The target is an HD domain-containing protein from Clostridiaceae. The site is a largely polar patch of helices and loops, with basic side chains on one side and acidic ones on the other. The binder is a nanobody (VHH), numbered sequentially along its chain. All structures and binding outcomes here are computed, and none has been tested at the bench.

Target sequence: MNKESKLMLSALNFEEGHNRRSNHILKVYALAKTIADCEGLSEKEKLVLHASAILHDIGIKICKEKYGDASQELQRKEAPLLAREFLKNAGYEEKAIHRILYLIKMHHSYEKIDRMDFQILVEADLMINVFEEGYYEIGLDRMKEIIKTRTGKDLLHNFLKTKLIS

Starting nanobody: QVQLQESGGGLVQAGGSLRLSCAASAAIFRFYTMGWYRQAPGKERAAAAAADPEGDTYAADSVKGRFTISRDNAKNTVYLQMNSLKPEDTAVYYCAALSDWLGKILYWGQGTQVTVSS

Predicted structure:
Amino acid sequence: MNKESKLMLSALNFEEGHNRRSNHILKVYALAKTIADCEGLSEKEKLVLHASAILHDIGIKICKEKYGDASQELQRKEAPLLAREFLKNAGYEEKAIHRILYLIKMHHSYEKIDRMDFQILVEADLMINVFEEGYYEIGLDRMKEIIKTRTGKDLLHNFLKTKLIS
Amino acid sequence: QVQLQESGGGLVQAGGSLRLSCAASAAIFRFYTMGWYRQAPGKERAAAAAADPEGDTYAADSVKGRFTISRDNAKNTVYLQMNSLKPEDTAVYYCAALSDWLGKILYWGQGTQVTVSS
Repeated sequence: MNKESKLMLSALNFEEGHNRRSNHILKVYALAKTIADCEGLSEKEKLVLHASAILHDIGIKICKEKYGDASQELQRKEAPLLAREFLKNAGYEEKAIHRILYLIKMHHSYEKIDRMDFQILVEADLMINVFEEGYYEIGLDRMKEIIKTRTGKDLLHNFLKTKLIS
Repeated sequence: QVQLQESGGGLVQAGGSLRLSCAASAAIFRFYTMGWYRQAPGKERAAAAAADPEGDTYAADSVKGRFTISRDNAKNTVYLQMNSLKPEDTAVYYCAALSDWLGKILYWGQGTQVTVSS
């Protein structure tokens, strides 16, 4: 079985059918994959990005259970530890694991974006967050600053043009 | 503009019970995890309980089994039922709206005082 498919199944099983978190994983994964393909990322870059998208919010459940809270600081502490185990069990190599854990740990720190894998993860995550939580008005100017890929900008433009009323 | 409004605080004897309420706008209630935070005198604000839009609930270890959070979707209101209260529970209790995906609190209420006398 493909490593990526094993990883996706493991993440979905861990979420135990939680509707919002399971759907969020699937949506961010699909959008990140789409943007990466349109932007012409290498297979090596895609391997890292796809795994990062699957696992980027994996810390939310455990933080809520342990602390009653899922702040960025708590997630940065908990998520890498959990994600490493999922990645090892799915058969990812250590070099890829180190990059994936960095993306997971830092995905809320937009000033840390250094390469296209990280950039696309953030673009996909932000757009899905706005679609799901409806806070685009609060964060719109910020999103325009952060989203830099041509594919991401086109998607954001389409999103705003439709005026997702909901 | 007020996005979150707490009520239900007050003075109660140790061993007693109290129920806090937090009314939210429909937009906030629909999208965000609603949480209760508390700040005891001289201490930092700390999480007490949370309920996500799906209705899953969480509680900090210090209040587990004594505090129960619930949501009333018809009223866009979350409640914190506090039982077996102790003087250590004395604090200002704040309602908050948390974005799970951003991992941060977007809105705070003004707070309501809970005082537990021995």

In the starting model, CDR1 lies against target E133, and CDR2 meets target H18, R20 and R21. From CDR3, D100 pairs with target R20 and K64, while W101 sits among target residues that include H24, I60 and N129. This design is the running best to begin with.

## Candidate 1: D100N

D100N is predicted to weaken binding greatly. The CDR3 aspartate forms salt bridges with target R20 and K64, and with asparagine the nanobody has no reliable placement on the target. The amide is about the same size but neutral, so the missing negative charge is the likely cause.

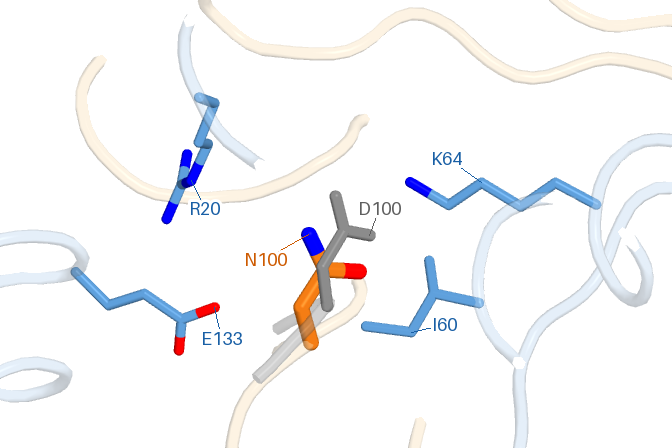
D100N, with the old side chain in gray, the new one in orange, and target R20, I60, K64 and E133 in blue. Here and below, any dashes link polar atoms that lie close in one sampled model; the discussion ignores those that don't recur across predictions.

## Candidate 2: Y32H/P53G/L102Q

Y32H/P53G/L102Q is predicted to be neutral and is not kept. In CDR1, H32 loses the tyrosine's hydrogen bond to the backbone of target E133. In CDR2, G53 gives up the proline's contact with target R20 and D56 loses its bond to target H18, but E54 gains contacts with target H18 and N19, which may compensate. Binder position 102 still bonds to target Q72 through its backbone, an interaction that need not depend on the side chain.

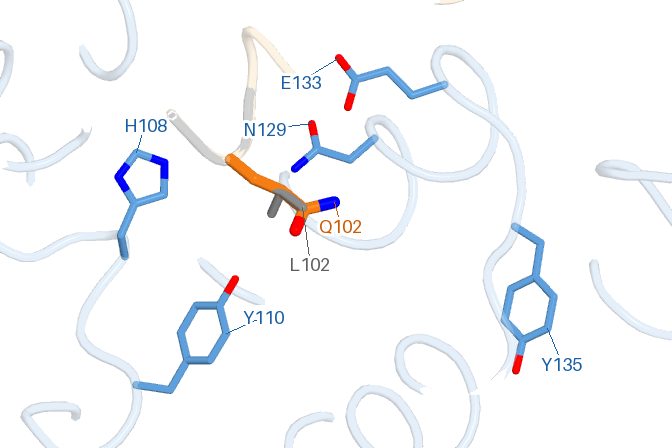
L102Q, shown with target H108, Y110, N129, E133 and Y135.

## Candidate 3: R30H/F31Y/D52A

With R30H/F31Y/D52A, predicted affinity is much lower, and no trustworthy complex emerges. Beforehand, binder R30 has no stable contact, F31 rests against target E133 and G134, and D52 hydrogen-bonds to target H18. Removing an acid beside the basic patch is a plausible cause, though the CDR1 replacements could also contribute.

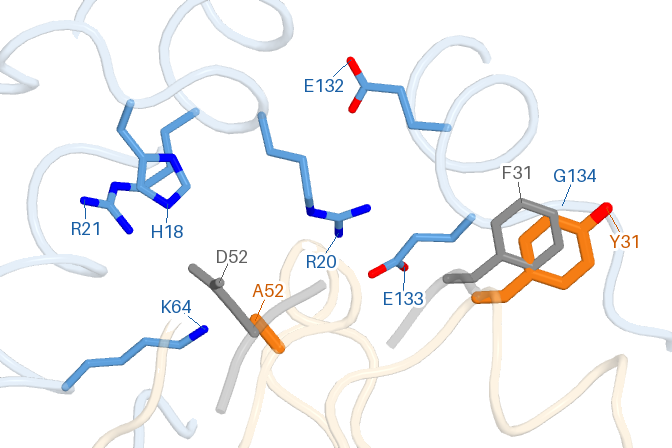
F31Y and D52A, with target residues including H18, R21, K64, E133 and G134.

## Candidate 4: F31L/D52E

F31L/D52E comes out ahead in the prediction and becomes the running best. Binder L31 stays against target E133 but no longer reaches G134. Binder E52 keeps the hydrogen bond to target H18 and adds salt bridges with target R21 and K64. Glutamate's extra methylene probably brings the charge within reach of these partners, although neither replacement is tested alone.

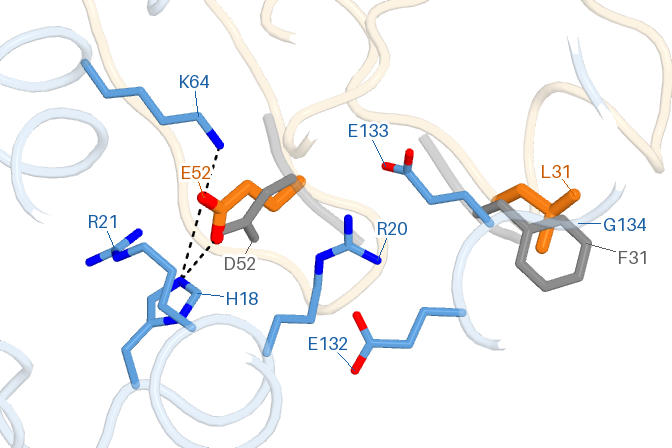
F31L and D52E, with target residues including H18, R21, K64 and E133.

## Candidate 5: G103L

G103L is predicted to be strongly deleterious. This CDR3 glycine makes a backbone-to-backbone hydrogen bond with target Q72, and the leucine variant cannot be placed with confidence. Where main chains approach so closely, there may be no room for a large, projecting side chain.

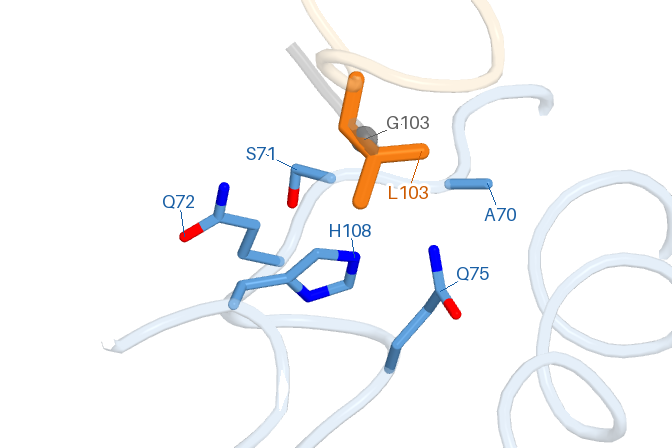
G103L, shown with target A70, S71, Q72, Q75 and H108.

## Candidate 6: A59L

A59L leaves predicted affinity about the same, so alanine stays. This CDR2 residue only grazes target E65 and G68, and leucine makes no lasting contact. The position appears too peripheral for extra hydrophobic surface to matter.

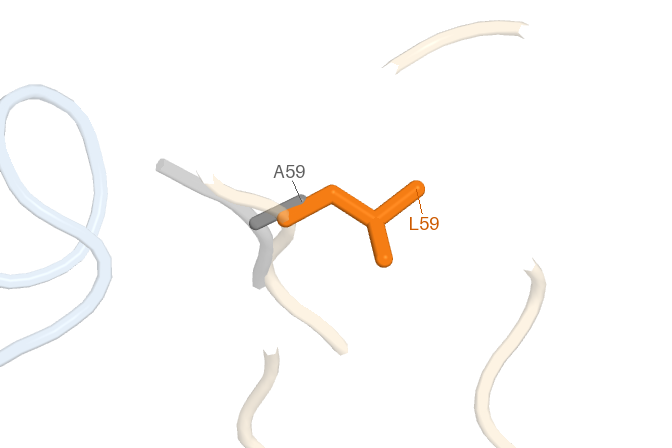
A59L, with no target residue near enough to be drawn.

## Candidate 7: E52L/W101Y

E52L/W101Y falls far behind in the prediction, with no dependable binding mode. Leucine cannot reproduce the polar bonds of binder E52 to target H18, R21 and K64. Tyrosine replaces a tryptophan that touches target R20, R21, H24, I60, N129 and E133 and hydrogen-bonds to E132. Either change could be costly, and this pair does not separate them.

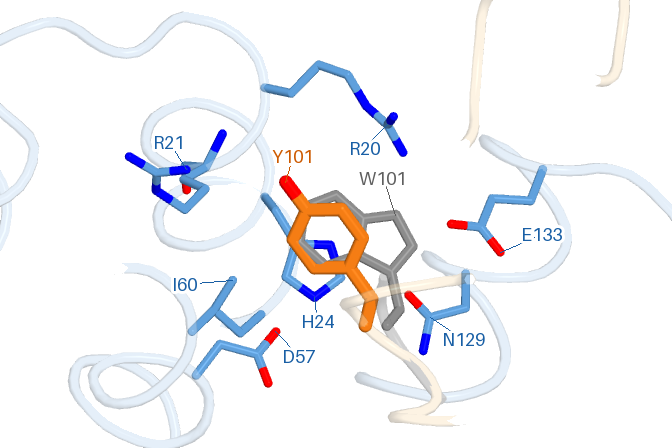
W101Y, with target residues including R21, H24, D57, I60 and N129.

## Candidate 8: D56E/S99R/G103W

Predicted affinity is far lower for D56E/S99R/G103W, and its position on the target is uncertain. In the running best, D56 only brushes target H18, S99 hydrogen-bonds to target E133, and G103 meets the backbone of target Q72. Tryptophan at 103 may crowd the interface, as suspected for leucine, and arginine at 99 may be too long despite the acid nearby.

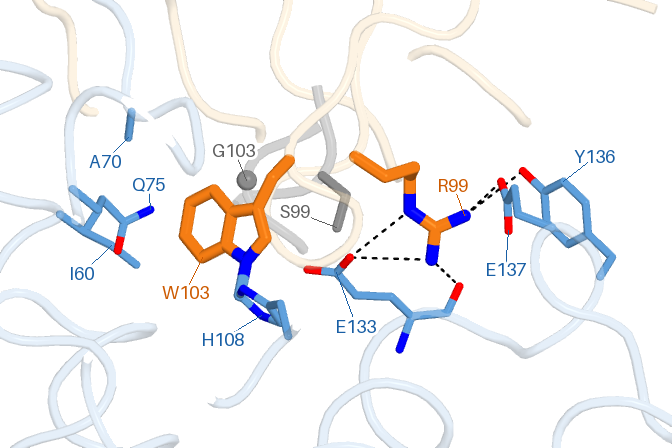
G103W and S99R, with target residues including Q75, H108, E133 and E137.

## Candidate 9: Y32F/E52M

Y32F/E52M is predicted to weaken binding sharply. Binder F32 still leans on target E133 but lacks the hydroxyl to bond with its backbone. Binder M52 merely touches target K64, and the glutamate's hydrogen bond and salt bridges are gone. Framework Y37 also loses target D69, while Y58 gains contact with target Y67 and G68. Since candidate 2 tolerates losing the Y32 bond, the missing charge at 52 is the stronger suspect.

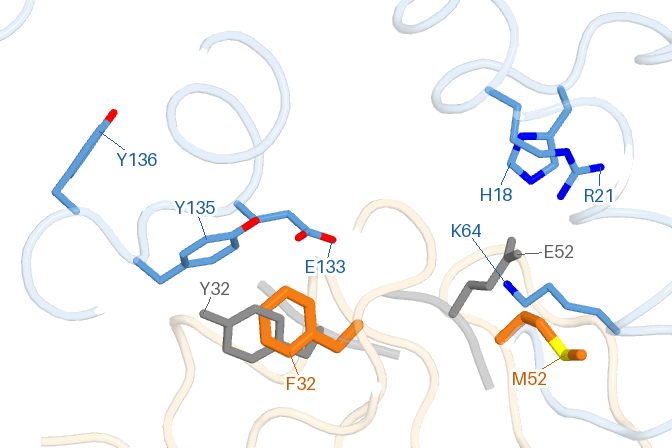
E52M and Y32F, with target residues including H18, R21, K64 and E133.

## Candidate 10: Y32R/E52D/W101N

Y32R/E52D/W101N comes out behind in the prediction. Binder R32 keeps the bond to the backbone of target E133, but neither it nor L31 nestles against that residue any longer. Binder D52 reaches target H18 without forming salt bridges. Binder N101 hydrogen-bonds to target N129, E132 and E133 but leaves R20, R21, H24 and I60. The shorter acid at 52 may explain part of the loss, consistent with candidate 4.

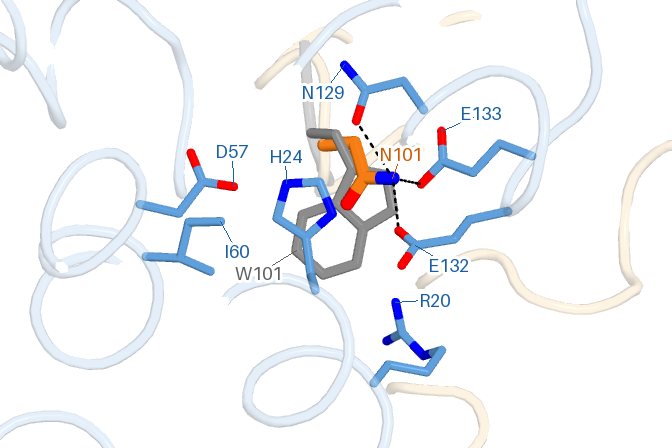
W101N, with target residues including H24, I60, N129, E132 and E133.

## Candidate 11: W101H

W101H is predicted to strengthen binding and joins F31L/D52E in the running best. Histidine covers less surface than tryptophan, but it stays against target R21 and H24, keeps the backbone bond to target H108, and gains a hydrogen bond to target D57. Nearby, binder T33, E52 and D100 settle against target K64, H18 and I60 respectively, although binder Y32 loses its hydrogen bond. A smaller polar ring seems to suit this charged pocket and may let its neighbors sit closer.

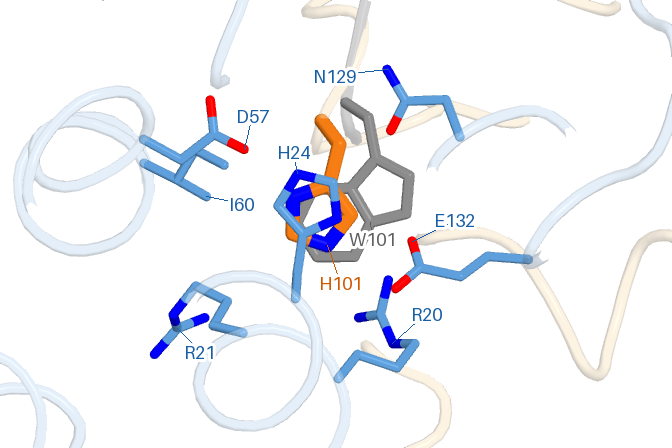
W101H, with target residues including R21, H24, D57 and I60.

## Candidate 12: P53R

With P53R, predicted affinity is lower. Both proline and arginine at this CDR2 position lie against target R20, but arginine brings a positive charge next to another, so repulsion is a reasonable explanation. Binder T33 also shifts its hydrogen bond from target K64 to R20.

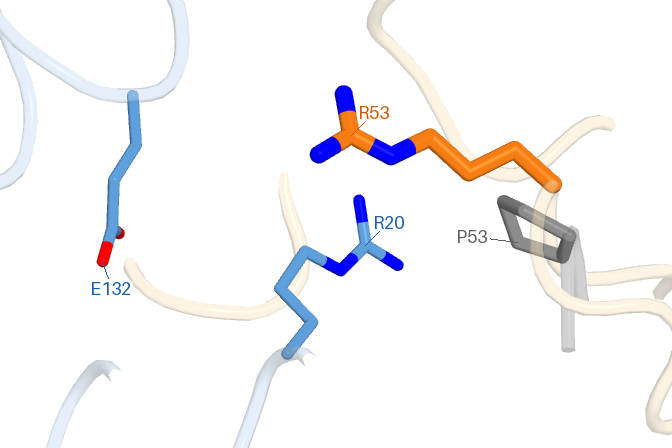
P53R, shown with target R20 and E132.

## Candidate 13: D100E/L102D/I105V

D100E/L102D/I105V is predicted to be beneficial, and all three CDR3 replacements are carried forward. Binder E100 keeps the salt bridge to target K64, switches from target R20 to R21, and moves its backbone bond from target Q75 to E133. Binder D102 retains the backbone bond to target Q72 and trades leucine's contact with target Y136 for a hydrogen bond to Y135. Position 105 has no consistent contact before or after.

Elsewhere, binder Y32 regains its bond to target E133, while binder T33 and Y37 lose theirs to target K64 and D69. The rearranged polar network probably accounts for the gain, but no single replacement can take the credit.

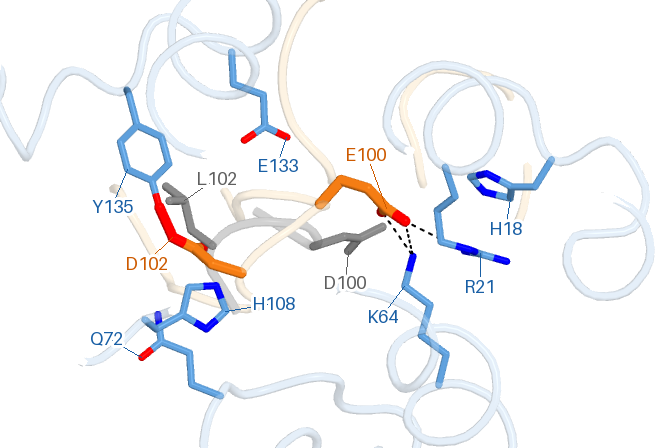
D100E and L102D, with target residues including R21, K64, Q72, E133 and Y135.

## Candidate 14: H101N/D102L

H101N/D102L comes out level in the prediction and is not adopted. In the running best, H101 now lies against target H24 and bonds to E132, whereas N101 bonds to target N129, E132 and H108. Binder L102 exchanges the bond to target Y135 for contact with Y136. Binder E100 loses its links to target R21 and E133, while G103 recovers its bond to target Q72. The gains and losses appear to cancel.

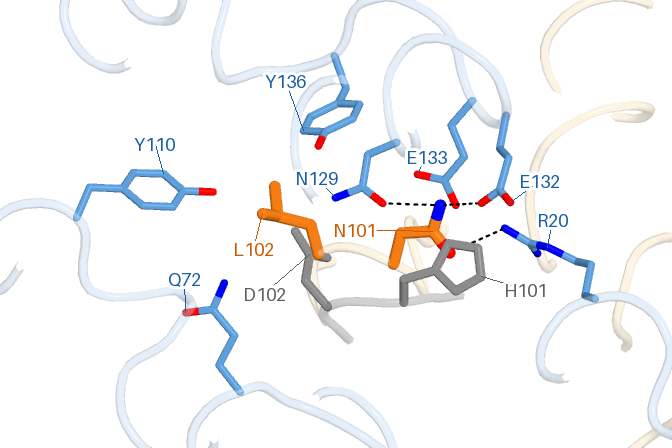
H101N and D102L, with target residues including Q72, N129, E132 and Y136.

## Candidate 15: S99A/E100D/K104D

S99A/E100D/K104D is predicted to be severely deleterious, leaving no credible docked structure. Alanine removes the hydroxyl of binder S99, which bonds to target E133, and aspartate at 100 shortens the reach toward target R21 and K64. K104D replaces a lysine paired with target E137 by a like-charged acid. Earlier designs tolerate D100, so suspicion falls more on the other replacements or on the combination.

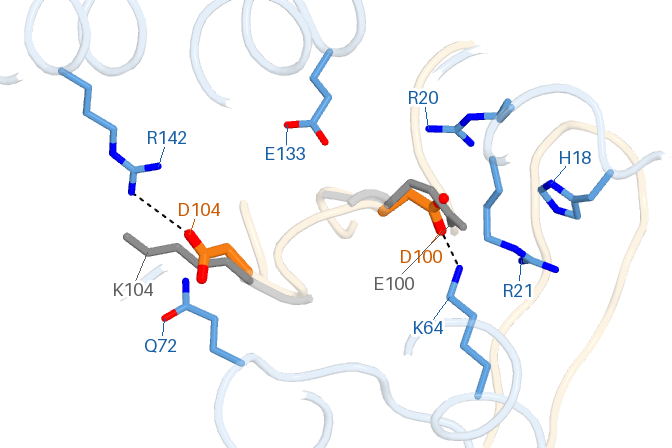
E100D and K104D, with target residues including R20, R21, K64, E133 and R142.

## Candidate 16: E54H

E54H lowers predicted affinity. The CDR2 glutamate lies against target N19 and hydrogen-bonds to it, whereas histidine only skims target N19 and R20. Binder E100 also fits less closely against target R21. Losing both a hydrogen bond and a negative charge beside the basic patch probably explains the drop.

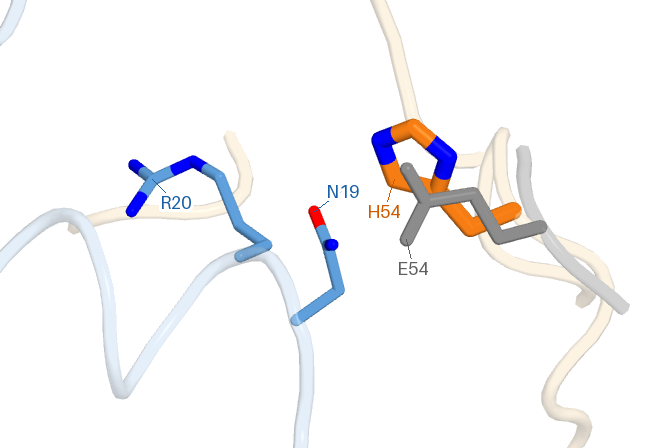
E54H, shown with target N19 and R20.

## Candidate 17: L31T/D102H/G103P

L31T/D102H/G103P is predicted to be neutral, so the running best stands. Binder T31 loses the backbone bond to target R20, H102 loses the bonds to target Q72 and Y135, and H101 lets go of target E132. In return, binder P103 rests against target Q72 and H108, and binder T33 and E54 gain bonds to target R20. Proline's compact ring may fit where leucine and tryptophan seem not to, though the surrounding loop also differs here.

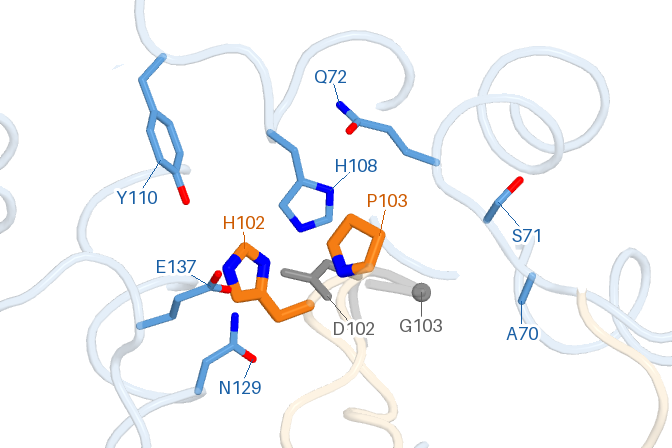
D102H and G103P, with target residues including Q72, H108, Y110 and N129.

## The resulting design

The overall best is candidate 13, which carries F31L/D52E/D100E/W101H/L102D/I105V relative to the start. Its predicted affinity is much higher than the starting nanobody's, and its interface is modelled with confidence.

Final nanobody: QVQLQESGGGLVQAGGSLRLSCAASAAIFRLYTMGWYRQAPGKERAAAAAAEPEGDTYAADSVKGRFTISRDNAKNTVYLQMNSLKPEDTAVYYCAALSEHDGKVLYWGQGTQVTVSS

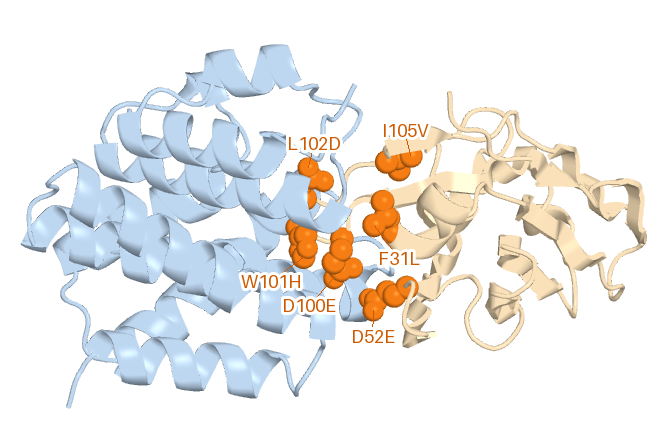
The final complex, with the target in pale blue, the binder in pale orange, and side chains that differ from the start as orange spheres.

Above all, the predictions favor acids at binder positions 52 and 100, facing target R21 and K64. The best design has glutamate at both, although each arrives with other replacements. At binder 101 they prefer histidine to tryptophan in the pocket by target H24, and asparagine is tolerated alongside D102L. Supporting contacts come from binder E54 with target N19, binder Y32 and S99 with target E133, and binder K104 with target E137. Binder positions 31, 59 and 102 appear more permissive.

The predictions disfavor removing the negative charge at binder 54 or 100, adding a positive one at 53, and putting a bulky side chain at 103, where glycine or, in one combination, proline fits. Uncharged residues at 52 and an acid at 104 also look best avoided, though that evidence comes only from combined replacements.